The target was a YceI-like lipid/polyisoprenoid-binding protein from Bacteroidota: MFVFCTSCKERNKNSKPQDVTASHLPNSIPVAGEKYVIDKKESVVTWKCGGHTGYVYISKGELLIDKSQLAGGTAEVDMNTIADERYGSDNGLVKHLKSSDFFDVKIFPISTFAITKVAPADGENITVTGYLMIKGIANTVSFPAKIEVKDGIVTANGKLPIDRTNWDIRYKSGKFLGTLANEVIADDIEFDIKIIAKK

The starting design was a 75-residue minibinder: SIKEVLKEVVKELAKEIFEIAKEQGSSFVGVYEVFITLTQGDKEVEYLVVFLLSVDDDGDPYIIILEIKLKPKDN

The two are predicted to dock like this:
């Protein structure tokens, strides 16, 4: 008798020729720690691209703190909250950023970051490594951050530069237009991340 | 499709992880890696699947596939 299958129900399933053998539970189970819930009102992500500055907001997330140290965490960003610093959420730039030329927010309304590693860095800084999913594409990123844990509140600040073309955001990229185009938009997006999280 | 099959396997694994964590009173939210072997006829293909396991607002587990890699067998 097999570990996974003991019943006739598997024989009554779809007759597709595919068999699945899972290797069992993953060996890496998240470490222990205290959960701090990200406060979406006090937290903000500031973006800078092509001479423009704006905001986007976290809709939910948590940080895992072990002995006053960041041990893990996840965040979901509501891409519908994209706003321009000067003109707010209802302008032509924001409409374009939400379009299929950029973030395609109608199809991909959520971006996600999930921490896979936290390492000490110079001085008081840490290096955070994790999967960043934008537009349904996940890439590993690493960036410097500072964290303070005090009186049941976590304050985290990070600076994350990305190359948008790694998320298939190619509109007016010099990599795809060549050097002859005179309407190139920078590939780099800089994110300033401010997170407040509470027990 | 292959992605759909792998996603269903991961969903079942996520339910098992959730039950174990619930019994132990531990956190289960995070990034996981699993090897999944699919057999089609006489061929076996092994995939490395990386996924996020999280919870929705109702406390029910859900997954997000982050990466699928084909594990090479030869050379």
């Amino acid at each position: 008798m097999f570990v996974f299958c003991t019943s006739c129900k598997e024989r009554n399933k779809n007759s597709k020729p595919q068999d699945v053998t899972a290797s069992h539970l993953p060996n890496s189970i998240p470490v222990a720690g205290e959960k701090y819930v990200i406060d979406k009102k006090e937290s903000v992500v500031t973006w800078k691209c092509g001479g423009h500055t704006g905001y986007v907001y976290i809709s939910k997330g948590e940080l895992l703190i072990d002995k006053s140290q960041l041990a893990g965490g996840t965040a979901e960003v509501d891409m519908n909250t994209i706003a321009d610093e000067r003109y707010g959420s209802d302008n032509g730039l924001v409409k374009h950023l939400k379009s299929s030329d950029f973030f395609d927010v109608k199809i991909f309304p959520i971006s996600t970051f999930a921490i896979t590693k936290v390492a000490p860095a110079d001085g008081e800084n840490i290096t955070v490594t994790g999967y960043l999913m934008i537009k349904g594409i996940a890439n590993t990123v690493s960036f410097p951050a500072k964290i303070e844990v005090k009186d049941g509140i976590v304050t985290a600040n990070g600076k994350l530069p990305i190359d948008r073309t790694n998320w298939d955001i190619r509109y007016k990229s010099g990599k795809f237009l060549g050097t002859l185009a005179n309407e190139v938009i920078a590939d780099d997006i800089e994110f300033d991340i401010k997170i407040i999280a509470k027990k | 499709s292959i992605k759909e099959v792998l996603k269903e396997v991961v969903k079942e694994l996520a339910k098992e992880i959730f039950e174990i964590a619930k019994e132990q009173g531990s956190s289960f939210v995070g990034v996981y890696e699993v090897f999944i072997t699919l057999t089609q006829g006489d061929k076996e293909v092994e995939y490395l699947v990386v996924f996020l396991l999280s919870v929705d607002d109702d406390g029910d587990p859900y997954i997000i596939i982050l990466e699928i890699k084909l594990k090479p067998k030869d050379n």

The site combined the target's N-terminal segment with a sheet face carrying Thr74, Ala114, Tyr131 and Met133. The binder, a helix and three strands, initially paired its first strand with target Asp19, Thr21 and Ser23, and laid valine, leucine and isoleucine side chains on the sheet.

All structures and effects on binding were computed, and none was measured. Each step was compared with the reference, the best design up to then.

The first step, Val29Leu + Thr37Asn + Tyr62Ala, was predicted to be deleterious. No reliable complex emerged. Val29 had rested against target Glu62 and Thr74, Thr37 had paired with target Thr21, and Tyr62 had hydrogen-bonded to target Glu76. Alanine cannot make that bond and asparagine suits strands less than threonine, so either may have contributed.

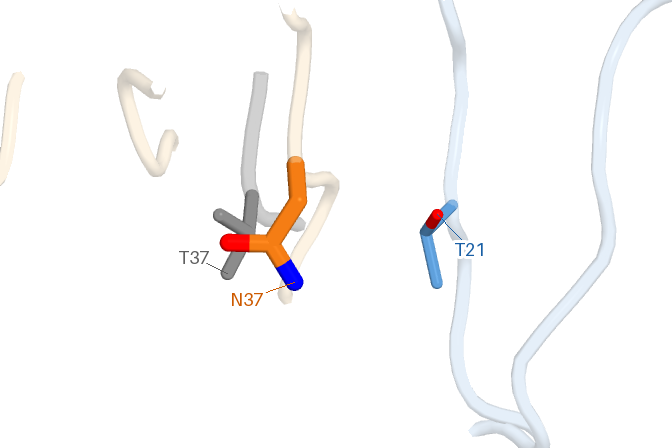
Thr37Asn beside target Thr21, with the old side chain gray, the new one orange and target residues blue. Dashes in these pictures mark polar contacts in a single prediction; a bond that most other predictions lack is treated as absent in the text.

Ile17Tyr + Glu33Leu + Ile36Asn came out as strongly deleterious in the prediction. The binder lost any dependable placement, although the isoleucines had only grazed the target and Glu33 had held no lasting contact. The contacts did not explain this result.

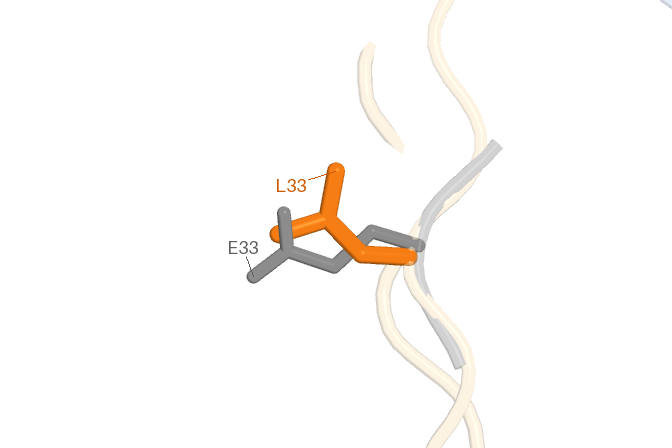
Glu33Leu, with the variant overlaid on the earlier pose and no target residue near enough to draw.

A large deleterious effect was also predicted for Val29Thr + Val31Ile + Glu33Arg. The binding mode became uncertain. Val31 had sat against target Ala114, Thr116 and Tyr131, where extra bulk may have fitted poorly, but position 29 also turned polar and position 33 reversed its charge.

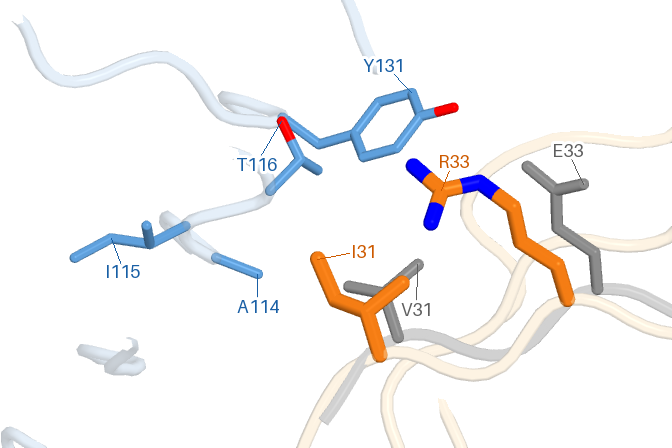
Val31Ile and Glu33Arg, with target Ala114, Ile115, Thr116 and Tyr131.

Val5Phe + Phe35Asn + Ile64Glu was predicted to be highly deleterious. No convincing arrangement remained. Phe35 had paired with target Ser23 through its backbone, Ile64 had leaned on target Met133, and Val5 had merely brushed target Val20. A weaker strand former at 35 and a charge beside methionine were both plausible causes.

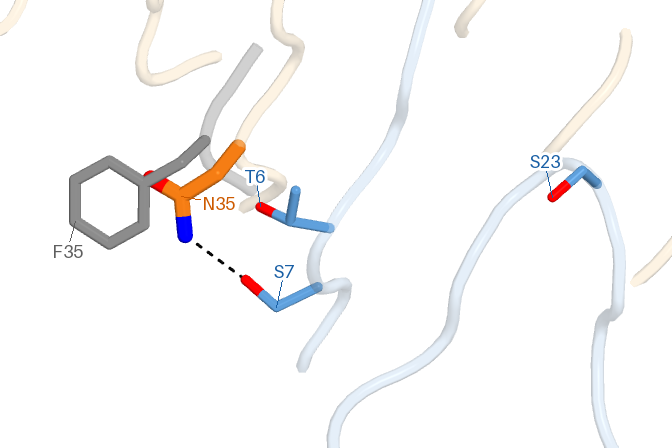
Phe35Asn, with target Thr6, Ser7 and Ser23.

For Leu13Ile + Phe51Tyr + Asp56Trp, the prediction was again severely deleterious. The complex could not be placed reliably. Leu13 and Asp56 had only skimmed target Leu25 and Lys60, respectively, and Phe51 had no regular partner, so the contacts offered little explanation. The starting design remained the reference.

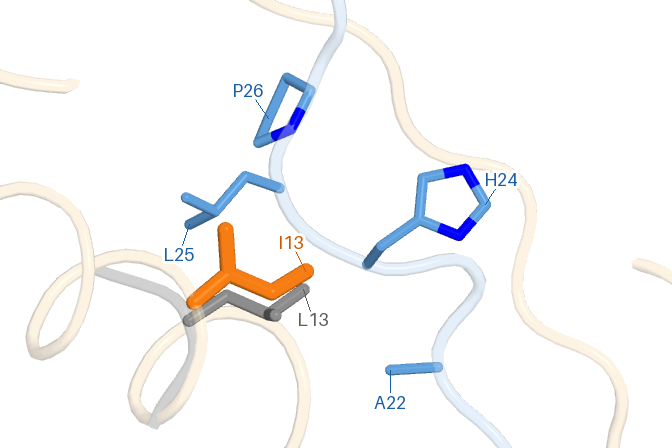
Leu13Ile, with the variant overlaid on the earlier pose, near target Ala22, His24, Leu25 and Pro26.

Gly30Gln was predicted to be beneficial and became the reference. Glycine, at the start of the first strand, had made no stable contact. Glutamine lay against target Pro30 and Val31 and hydrogen-bonded to the latter's backbone, probably because it combines a long nonpolar stem with an amide tip. The binder shifted, its Glu33 gaining a hydrogen bond with target Ser28 and its Val31 leaving target Tyr131.

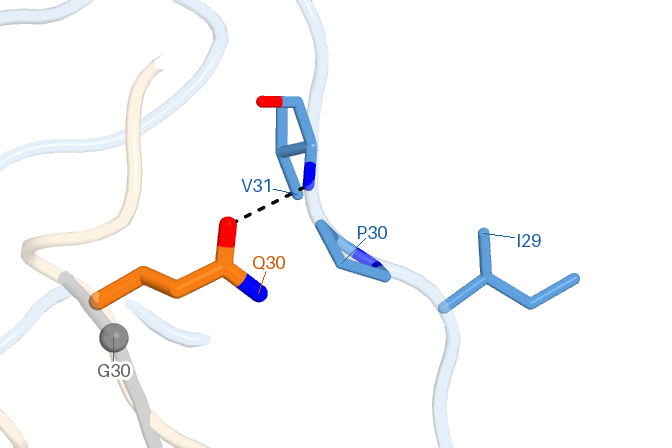
Gly30Gln, with target Ile29, Pro30 and Val31.

The computed effect of Ser26Ile was neutral, and it was set aside. Neither side chain at this loop position engaged the target consistently. Binder Glu67 newly rested against target Tyr131, without evident advantage.

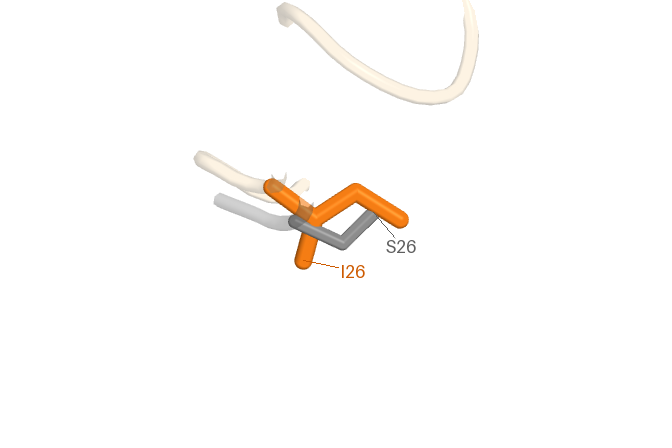
Ser26Ile, with no target residue within drawing range.

Val31Ile, now alone, was predicted to be strongly deleterious. Valine had touched both Ala114 and Thr116 of the target, whereas isoleucine kept only Ala114, and binder Glu33 lost its bond to target Ser28. One added carbon apparently disturbed a close fit, which may also have mattered in the earlier step containing this change.

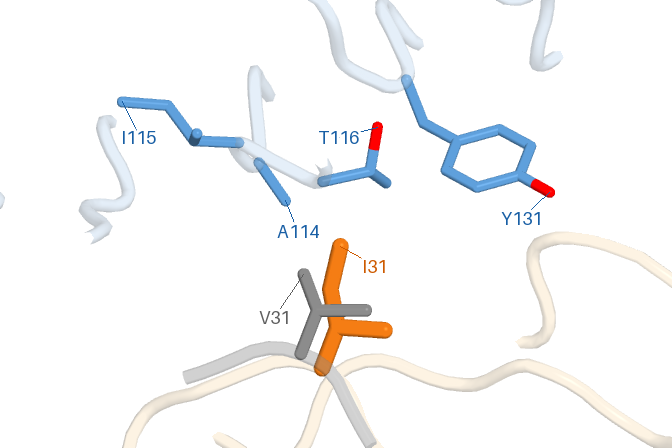
Val31Ile, with target Ala114, Ile115, Thr116 and Tyr131.

Gln40Lys registered as neutral in the prediction and was not kept. Glutamine, on the first strand, had lain against target Val20, and lysine added contact with target Asp19. Despite the opposite charges, no salt bridge appeared.

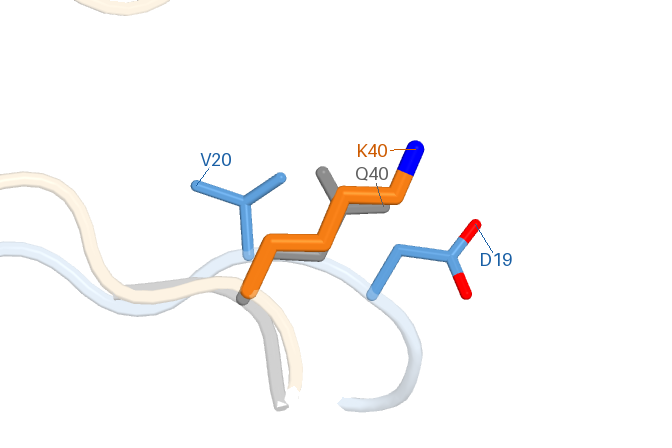
Gln40Lys near target Asp19 and Val20, with the old binder overlaid on the new pose.

A beneficial effect was predicted for Val5Ile + Ile17Met + Ser26Ile, and all three were carried forward. On the helix, Ile5 reached target Lys16, where valine had found no steady partner. Positions 17 and 26 still lacked lasting contacts, and binder Glu67 again settled against target Tyr131. Since Ser26Ile alone had been neutral, the helix changes probably mattered, though their shares could not be separated.

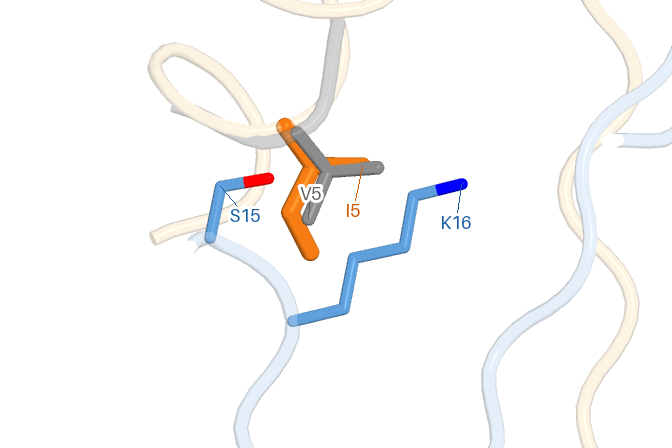
Val5Ile near target Ser15 and Lys16, with the old binder overlaid on the new pose.

Val34Met + Asp56Gln + Asp57Trp was computed to be highly deleterious. No trustworthy pose survived. Val34 had rested against target His24, and both aspartates had lightly touched target Lys60. Losing a good strand former, or the negative charges near that lysine, could have been responsible.

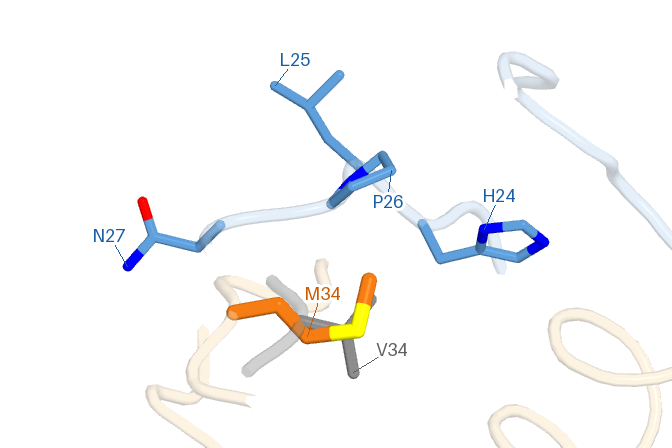
Val34Met, with the variant overlaid on the earlier pose, beside target His24, Leu25, Pro26 and Asn27.

With Leu13Lys + Leu48Lys + Leu52Ala, the predicted effect was severely deleterious. The binder's position became indeterminate. Leu52, on the second strand, had covered target Thr74 and Ala114, Leu48 had met target Asn27, and Leu13 had grazed target His24. Alanine probably left a gap over the sheet, while the lysines put charge into formerly nonpolar positions.

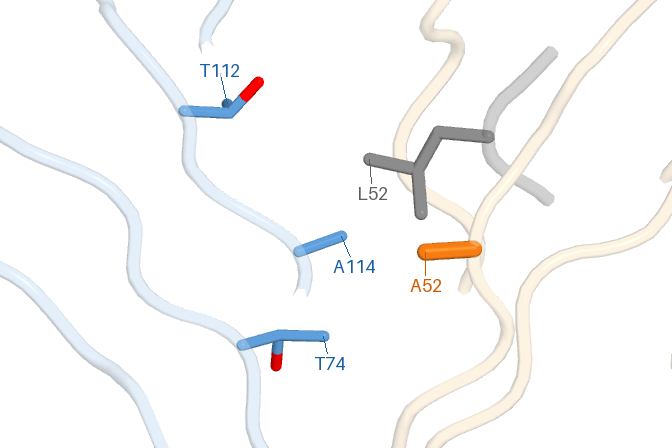
Leu52Ala, with target Thr74, Thr112 and Ala114.

Glu8Gln + Gln30Met + Leu66Ser was likewise predicted to be strongly deleterious. The interface was no longer well defined. Gln30 had contacted target Pro30, Val31 and Leu64, and methionine could not reproduce its side-chain hydrogen bonding. Serine also removed the nonpolar bulk that Leu66 had set against target Tyr131. Either loss could have mattered, whereas Glu8 had no regular partner.

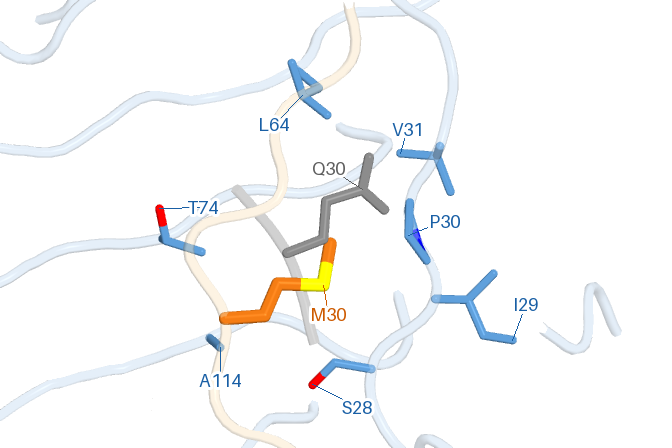
Gln30Met, with target residues including Pro30, Val31 and Leu64.

Leu13Ala + Phe35Leu + Val55Glu was predicted to be beneficial, giving a new reference. Ala13 still just grazed target His24. Leu35 kept the backbone pairing, by now with target Leu25, but lost phenylalanine's contact with target Asn27. Glu55 kept the backbone hydrogen bond with target Lys60. As the binder shifted, its Glu4 met target Lys13 and its Ile5 met target Pro17 and Val20, while its Leu38 left that valine. Smaller side chains may have let the helix settle, but no single change could be credited.

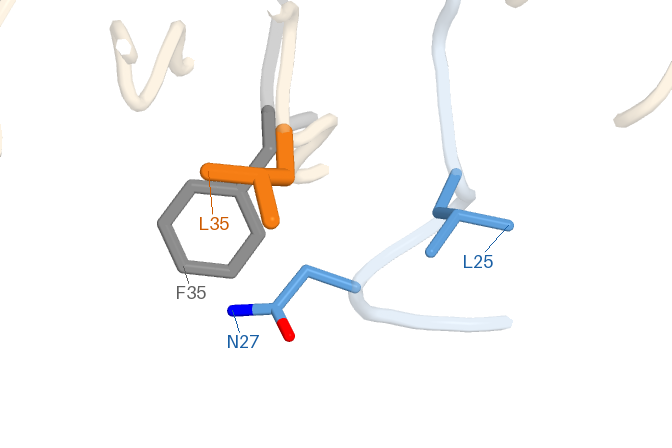
Phe35Leu, with target Leu25 and Asn27.

The prediction for Phe18Met + Glu33Gln + Leu53Tyr was strongly deleterious. Phe18 and Leu53 had both rested against target Phe2, and neither replacement held on to it. Gln33 kept most of glutamate's contacts but lost backbone pairing with target Ser28. The pose moved, and the helix lost its contacts with target Lys13 and Pro17 and the hydrogen bond from binder Glu16 to target His24. Loss of the nonpolar seat for Phe2 was a plausible, unproven cause.

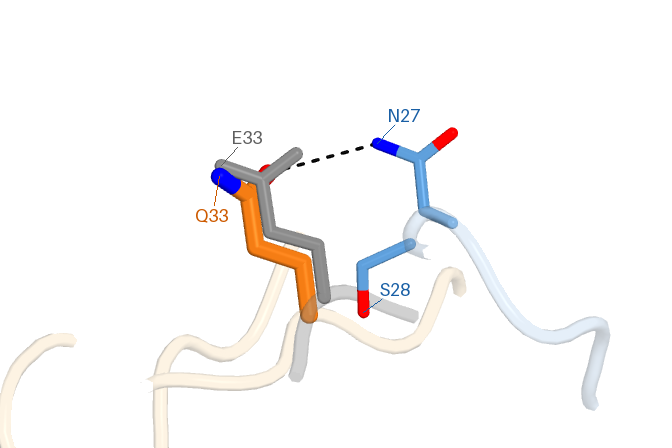
Glu33Gln, with target Asn27 and Ser28.

The best design overall carried Val5Ile + Leu13Ala + Ile17Met + Ser26Ile + Gly30Gln + Phe35Leu + Val55Glu. It was predicted to bind far better than the start, through a confidently modelled interface.

Its sequence was: SIKEILKEVVKEAAKEMFEIAKEQGISFVQVYEVLITLTQGDKEVEYLVVFLLSEDDDGDPYIIILEIKLKPKDN

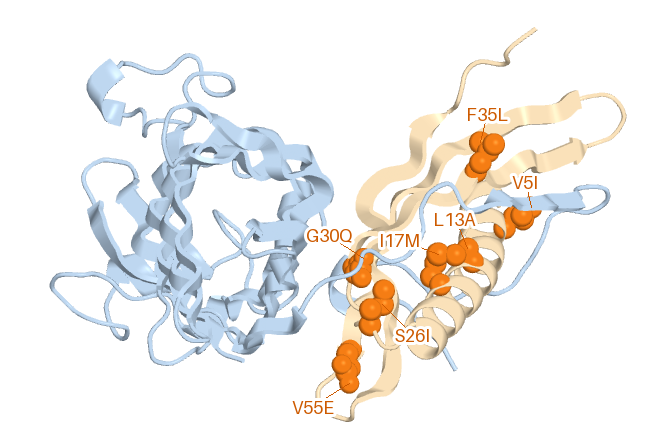
The whole final complex, with the target pale blue, the binder pale orange and side chains differing from the start as orange spheres.

For this target, the predictions favored a binder that held the N-terminal segment along its strand edges. Binder Glu33, Leu35, Thr37 and Thr39 paired with the target from Ser28 back to Thr21, and binder Ile63 with target Val3 and Cys5, suggesting a need for strand-compatible residues. The clearest individual preferences were glutamine at binder position 30, bonding to the backbone of target Val31, and valine at binder position 31, over target Ala114 and Thr116.

The favored design also kept nonpolar side chains on the target's sheet: Leu52 at Thr74 and Ala114, Val50 and Leu66 at Tyr131, and Ile64 at Met133. Binder Phe18 and Leu53 held target Phe2, and binder Ile5 lay along target Lys16, Pro17 and Val20. Among the polar links, binder Asp57 met target Lys60 and binder Tyr62 met target Glu76.

The change most clearly disfavored was isoleucine at binder position 31. More tentatively, because they were tested only in groups, the predictions argued against asparagine in the pairing strand, small or charged replacements for the nonpolar residues facing the sheet, and removing the aspartates near target Lys60.